# Mutating a minibinder at a metalloendopeptidase active site

A glutamate set between two histidines, in the HExxH motif typical of zinc proteases, marks this site on a metalloendopeptidase from Flavobacteriaceae. Our binder has 67 residues, with an N-terminal loop followed by two helices.

Target sequence: MKEIKVKNNRLISFSRKSDLEKAERVRKLIQEVVNDEHFRNEILNADFKDRRFVDENNNTTDINDNEIILQKIISGKEQYTGEKEDFEWDLRVTLYRSLTSEIGHRSRETIFTKKKKFRNMSERYIASHWIHEYMHVIGFTHDYKRTNIRPYSIPYLVGTIASNTLETKDYDFLT

Starting binder: QDDPYGDIDPGKPSALPMQLTMYKSVLKDAKATTDPQLKKFYKEALEALDDMKKRIIKKQKELAANQ

The two are predicted to dock like this:
């Protein structure tokens, strides 16, 4: 089983020292969960109902083999940076200010997270959000509309699996 | 409403105002820094937001053409 290295490669508008400290704690949580055997087994056994992958040439294909989905996640090959498989997640996060209710978005290689949400939501919540957006950086997609299928897309379901895995680990440590 | 992953729908009328809000926020911070390395990182983030704007405009033109 290959170990993934997770790095906060580029952090922009983390204007407080506490923002940077929280980002480091979030990075550690992400590294822990994506290397966890439970997380990986849940992906292998998941019933993804939306399996779309968009490659470098903007071609969309369906990936029917969950082992291939997991290998793309583990390899850390990013759609927009031209990097080869290096088993490294390079998180590139920019905080922004907004009065609207959204948590964030991904465009190209960049994860955009609303600063107020980053500061106010739990580290586990932010970790699952960054994992979800990183699935877009790899090339996975979902419906923009709230359809019955969207929760079973790769970015949504992997984010949920990550959140559940982190909750299980916290429970085990508290006993 | 409470969507923990609520990506911007490029087909909604609110998509361009949201993108502009994000752009203005990032641009303000970019102008406040003097570090050349950070200015490079801000430029990359603003380019990602320009790409987002292009994709929103393209989607809205497609929707208008289908009406």
């Amino acid at each position: 089983m290959k170990e993934i290295k997770v790095k906060n490669n580029r952090l922009i508008s983390f204007s407080r020292k506490s923002d940077l400290e929280k980002a480091e704690r979030v990075r550690k949580l992400i590294q822990e969960v994506v290397n966890d055997e439970h997380f990986r087994n849940e992906i292998l056994n998941a019933d993804f109902k939306d399996r779309r992958f968009v490659d470098e040439n903007n071609n969309t294909t369906d990936i029917n083999d969950n082992e291939i989905i997991l290998q793309k996640i583990i390899s850390g090959k990013e759609q927009y940076t031209g990097e080869k498989e290096d088993f490294e997640w390079d998180l590139r996060v920019t905080l922004y200010r907004s009065l609207t209710s959204e948590i964030g978005h991904r465009s190209r290689e960049t994860i955009f997270t609303k600063k107020k949400k980053f500061r106010n939501m739990s580290e586990r919540y932010i970790a699952s959000h960054w994992i979800h957006e990183y699935m877009h950086v790899i090339g996975f997609t979902h419906d923009y509309k709230r359809t019955n299928i969207r929760p079973y897309s790769i970015p949504y379901l992997v984010g949920t699996i990550a959140s559940n895995t982190l909750e299980t680990k916290d429970y085990d440590f508290l006993t | 409403q409470d969507d923990p992953y609520g990506d911007i729908d490029p087909g909604k009328p609110s998509a361009l105002p949201m993108q502009l809000t994000m752009y203005k926020s990032v641009l303000k911070d970019a102008k406040a820094t003097t570090d050349p390395q950070l200015k490079k990182f801000y430029k990359e983030a603003l380019e990602a937001l320009d790409d987002m704007k292009k994709r929103i405009i393209k989607k809205q033109k497609e929707l208008a053409a289908n009406q």

The binder's loop lies by that glutamate, target E133, while its helices cover neighboring strands and loops. All structures and binding effects here are computed, not measured. Mutations are always in the binder, and each variant is built on the running best and compared with it.

## Y5F

Binder Y5 rests against target H129, H132, Y156 and G159, hydrogen-bonding to S128 and the G159 backbone. The substitution is predicted to be neutral for affinity and is not kept. F5 loses both bonds but retains the packing, so the hydroxyl seems dispensable.

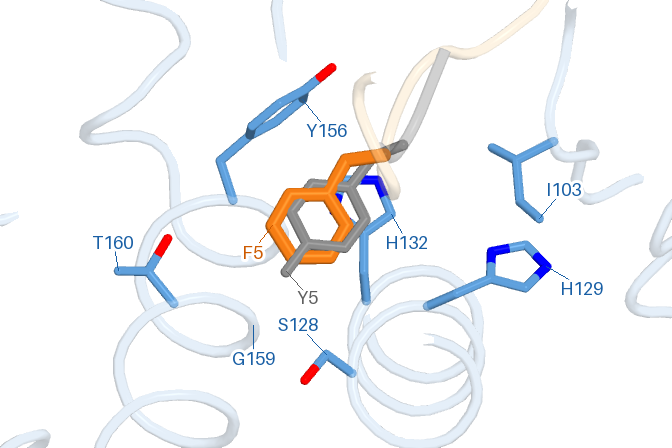
Y5F near target S128, H129, H132 and Y156, with the old side chain gray, the new one orange and target residues blue. These views use one predicted model apiece and draw its polar contacts as dashes; the text goes by what most predictions agree on, which may be fewer bonds.

## D7K

Binder D7 hydrogen-bonds to target H136 and H142, touches Y144, and lies near the like charge of E133. The binder with D7K underperforms the running best in the prediction. K7 still touches H142 and Y144 but makes neither bond, and no salt bridge to E133 compensates, which may explain the loss.

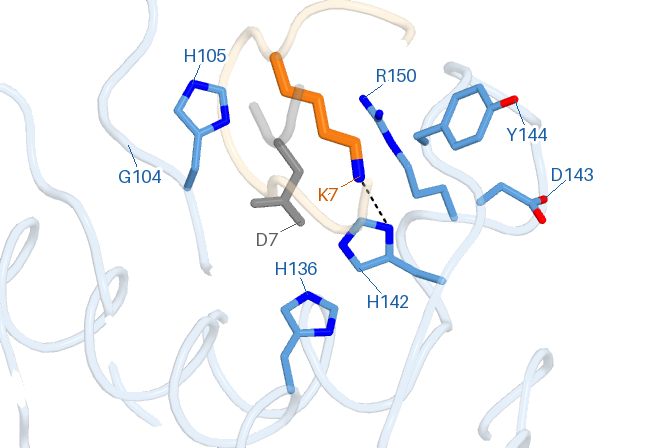
D7K beside target H136, H142 and Y144.

## S25I+A48M

In helix 1, S25 touches target Y96 and makes several hydrogen bonds with R97. In helix 2, A48 fits against target S107, R108 and F112. The modelled interaction is greatly weakened, and no reliable complex emerges. Both small residues may lack room to grow, but their effects cannot be separated.

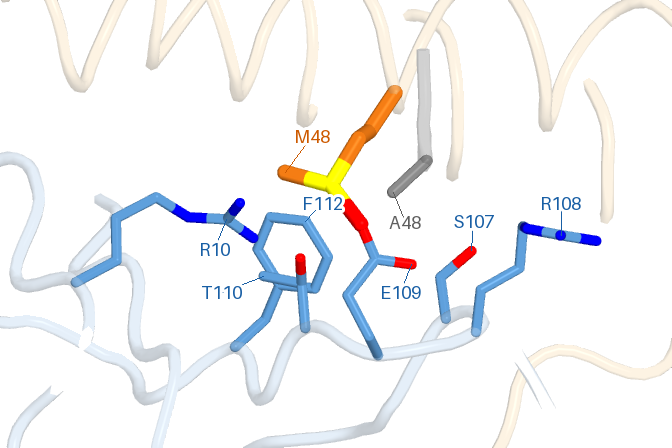
A48M with target S107, R108 and F112.

## D29E

Binder D29, in helix 1, hydrogen-bonds to target S13 and forms a salt bridge with R97. The substitution sharply reduces predicted affinity. E29 keeps the S13 bond but pairs with target K115 instead, and binder S25 loses two bonds to R97. One extra methylene apparently disrupts the network.

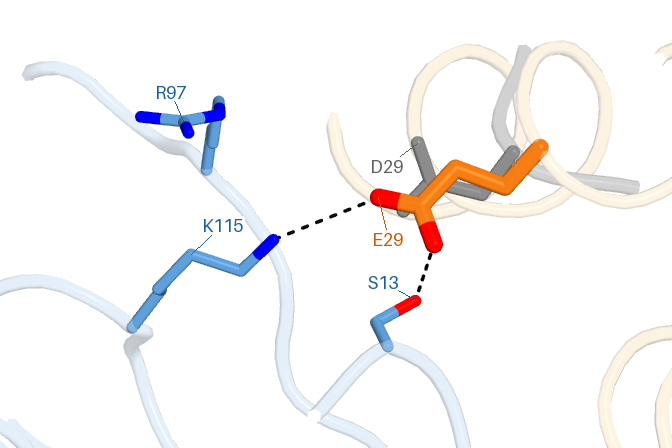
D29E among target S13, R97 and K115.

## P4E+I8L

In the loop, P4 leans on target Y125, while I8 touches target H105 and bonds to it through its own backbone. This binder is predicted to outbind the running best and replaces it.

E4 contacts target E102 and makes a backbone-to-backbone hydrogen bond with I103, plausibly using the amide hydrogen that proline lacks. L8 keeps only the packing against H105, and binder D3 and D7 lose hydrogen bonds. This variant alone cannot assign the credit.

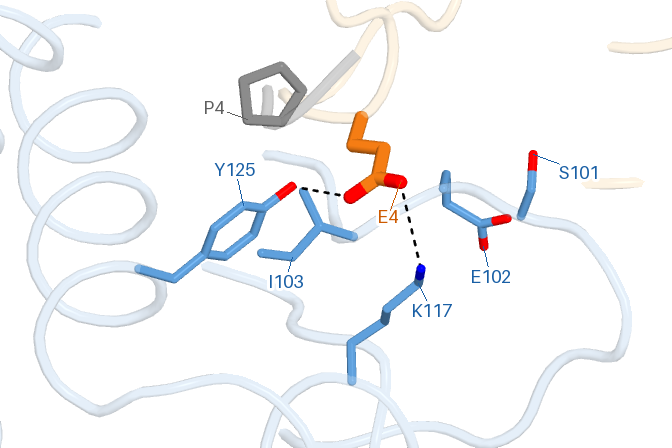
P4E near target E102, I103 and Y125.

## F41R

Binder F41, in helix 2, lies across target R10 and I12. The modelled interaction is weakened. R41 touches R10 and bonds to the backbone of target N9 but leaves I12, suggesting that the new bond does not repay the lost nonpolar contact.

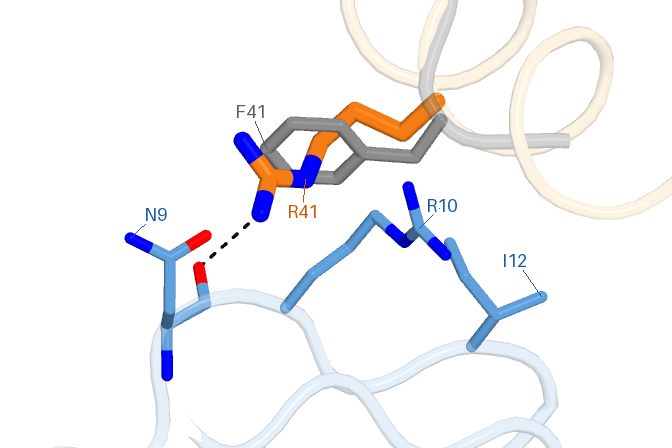
F41R with target N9, R10 and I12.

## Y42V

Binder Y42 sits against target I12 and hydrogen-bonds to both the side chain and backbone of S13. The substitution greatly reduces predicted affinity, leaving no trustworthy pose. Valine has neither tyrosine's reach nor its hydroxyl, and either could matter.

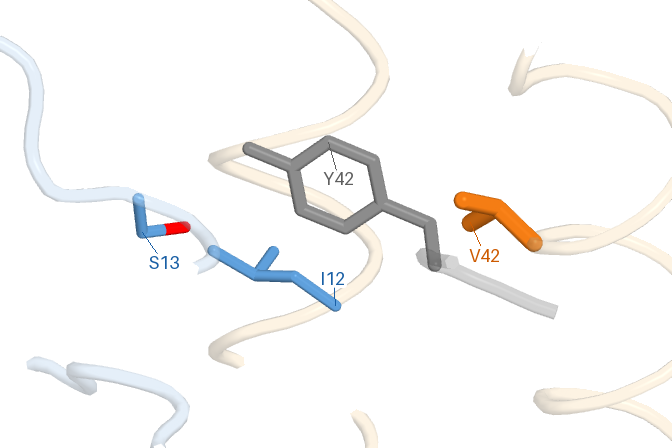
Y42V, overlaid on the earlier pose, by target I12 and S13.

## L8I

Binder L8 contacts target H105, and this mutation restores the original isoleucine. The binder is predicted to outbind the running best and takes its place. I8 also touches only H105, so the contacts do not explain the preference. With P4E now the sole change from the start, the earlier gain can be credited to it.

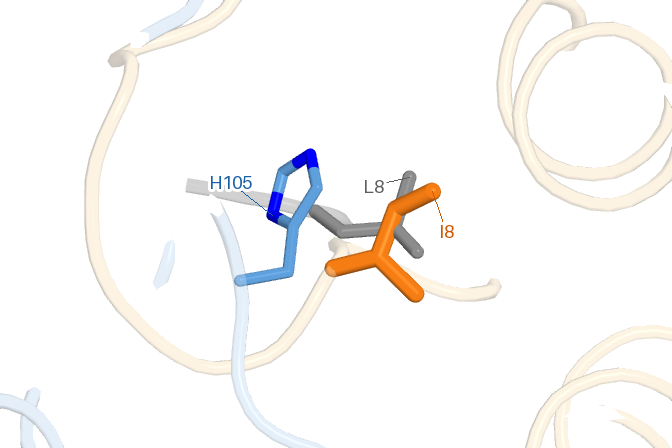
L8I next to target H105.

## Y5F+I8L

Binder Y5 now nestles among target I103, H129, H132 and Y156, and I8 touches H105. The modelled interaction is weakened. F5 adds a contact with target Y125 and L8 stays on H105, but binder E4 and G6 lose backbone bonds to target I103 and E133, respectively. Leucine is the likelier cause, having already fared worse than isoleucine.

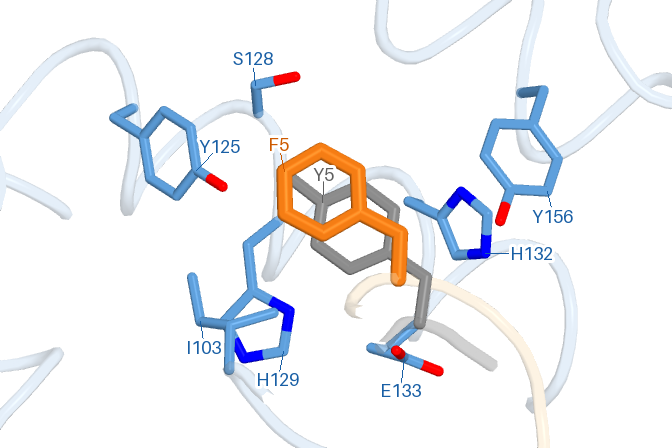
Y5F among target I103, Y125, H129, H132 and Y156.

## D7R+R55H

In the running best, D7 forms a salt bridge with target R106 and touches H136, while R55, in helix 2, has no consistent partner. The substitutions sharply reduce predicted affinity.

R7 pairs with target E133, and H55 only grazes Y144. Three backbone bonds from binder E4 and G6 disappear. As with D7K, a positive residue at position 7 seems to suit the loop poorly, although R55H may contribute.

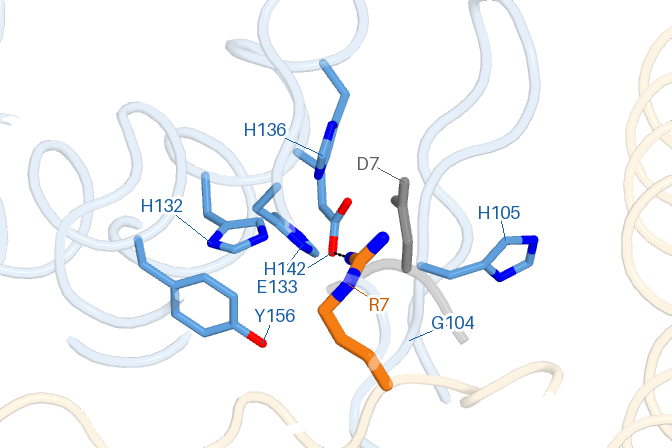
D7R near target H132, E133, H136 and H142, with the old binder overlaid on the new pose.

## F41K

Binder F41 again starts against target R10 and I12. The binder with F41K roughly matches the running best in the prediction and is not adopted. Unlike arginine, lysine keeps both contacts, presumably through its methylene chain. Covering I12 may matter more than having a ring.

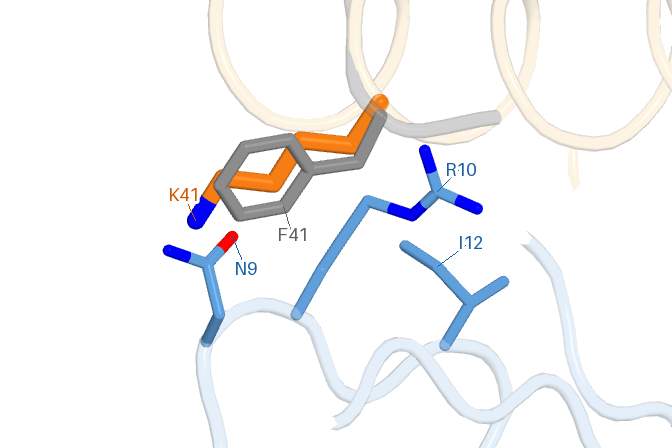
F41K beside target N9, R10 and I12.

## A45V

Binder A45, in helix 2, faces target T94. The modelled interaction is greatly weakened. V45 reaches target F112 as well, but binder V26 leaves T94, A48 leaves F112, and Y42 loses its bond to the S13 backbone. The added bulk probably pushes its neighbors off the target.

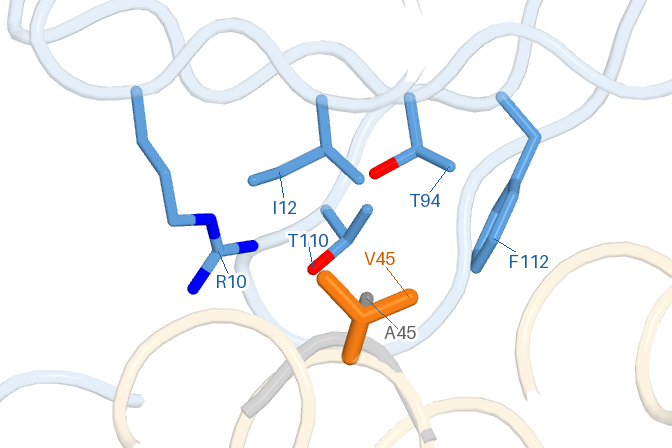
A45V with target I12, T94 and F112.

## D29T

Binder D29 links target S13 and R97. The substitution greatly reduces predicted affinity. T29 merely touches S13, and binder S25 again loses two bonds to R97. A short polar group apparently cannot stand in for the carboxylate.

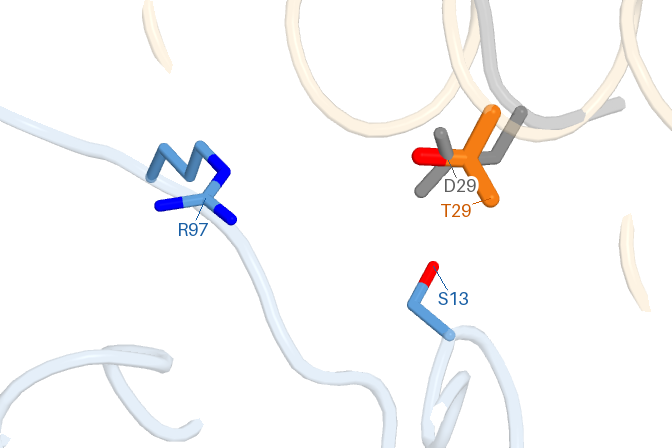
D29T by target S13 and R97.

## D29Q

Here an amide replaces the binder carboxylate that engages target S13 and R97. The binder falls far below the running best in the prediction, with no dependable pose. Taken with glutamate and threonine, this suggests that both aspartate's length and its charge matter.

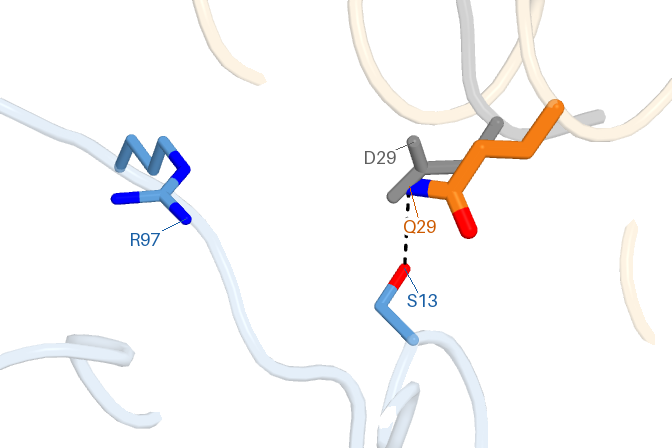
D29Q by target S13 and R97.

## Y42H+L49T

In helix 2, Y42 engages target I12 and S13, and L49 rests on target F112. The modelled interaction is greatly weakened, and the binder cannot be placed with confidence. Histidine may fall short of S13, and threonine offers F112 less nonpolar surface, but this pair isolates neither effect.

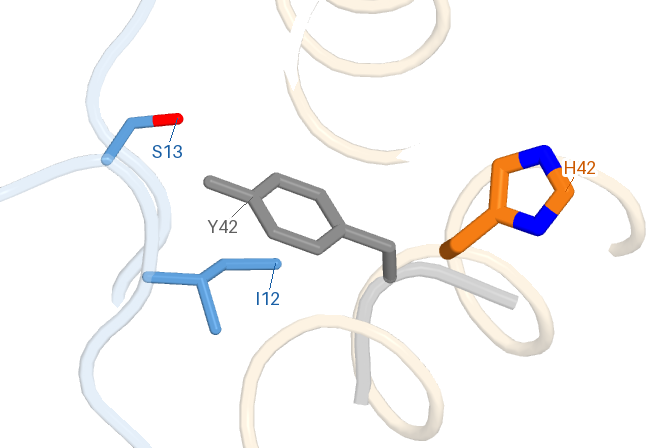
Y42H, overlaid on the earlier pose, near target I12 and S13.

## G6K

Binder G6 hydrogen-bonds through its backbone to target H105 and E133. The substitution sharply reduces predicted affinity. K6 makes neither bond and only brushes target E102, G104 and Y156, while binder D7 loses its salt bridge to R106. Glycine probably permits a close approach that a long side chain obstructs.

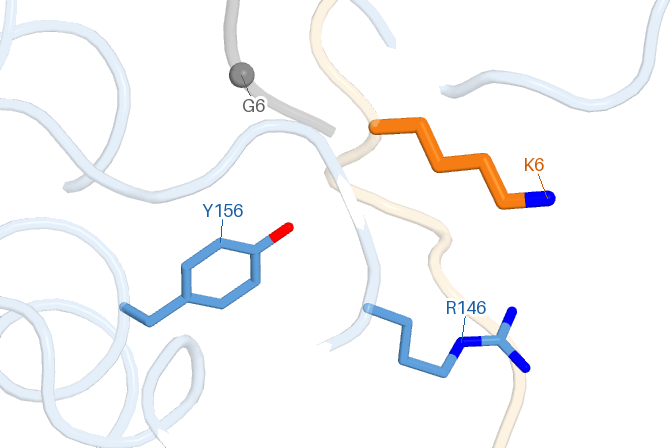
G6K near target R146 and Y156, with the old binder overlaid on the new pose.

## Y5Q

Binder Y5 contacts target I103, H129, H132 and Y156. The binder with Y5Q is predicted to outbind the running best and succeeds it. Q5 keeps all four contacts and adds a hydrogen bond to H129, while binder D3 gains contact with I103. This histidine-lined pocket seems to need no ring and to reward a well-placed amide.

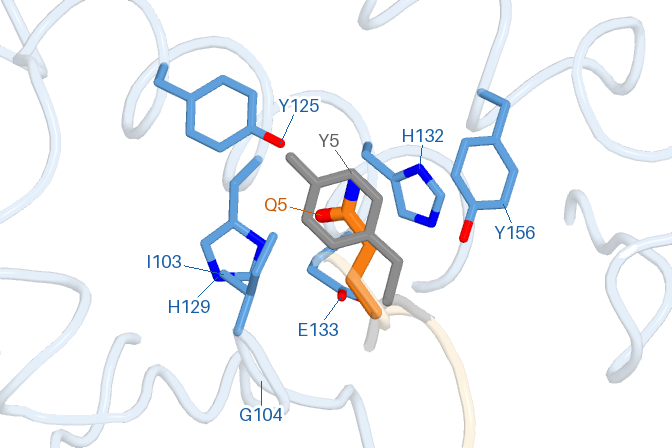
Y5Q among target I103, H129, H132 and Y156.

## What this target wants

The best design overall is P4E+Y5Q, predicted to bind far better than the start. In its model, E4 also forms salt bridges with target R146 and R150.

Final binder: QDDEQGDIDPGKPSALPMQLTMYKSVLKDAKATTDPQLKKFYKEALEALDDMKKRIIKKQKELAANQ

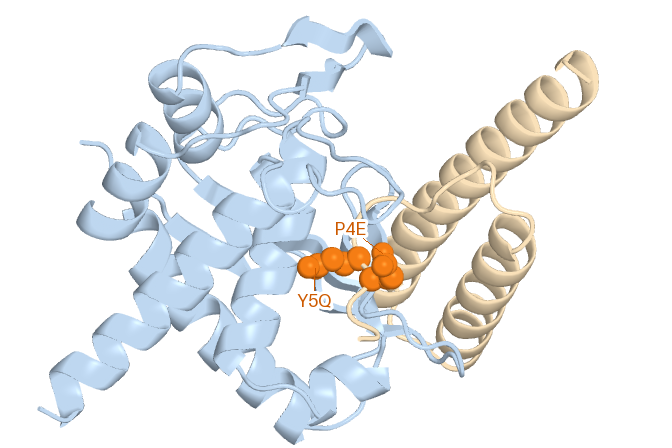
The final complex, with the target pale blue, the binder pale orange and the side chains that differ from the start as orange spheres.

In the binder's loop, the predictions favor glutamate at position 4, with a backbone free to bond to target I103, and glutamine at 5, reaching target H129. They also favor glycine at 6 beside the target's E133, aspartate at 7, and isoleucine over leucine at 8.

On the helices, they favor keeping D29 and S25 around target R97, Y42 at target S13, and a small residue at 45. Position 41 accepts phenylalanine or lysine, both of which cover target I12. The evidence for retaining binder S25, A48 and L49 is less direct, since each was changed only in a pair.

The predictions argue against lysine at binder position 6, positive charge at 7, extra bulk at 45, and even a conservative replacement of D29. A new contact seems to help little when it displaces the hydrogen bonds around it.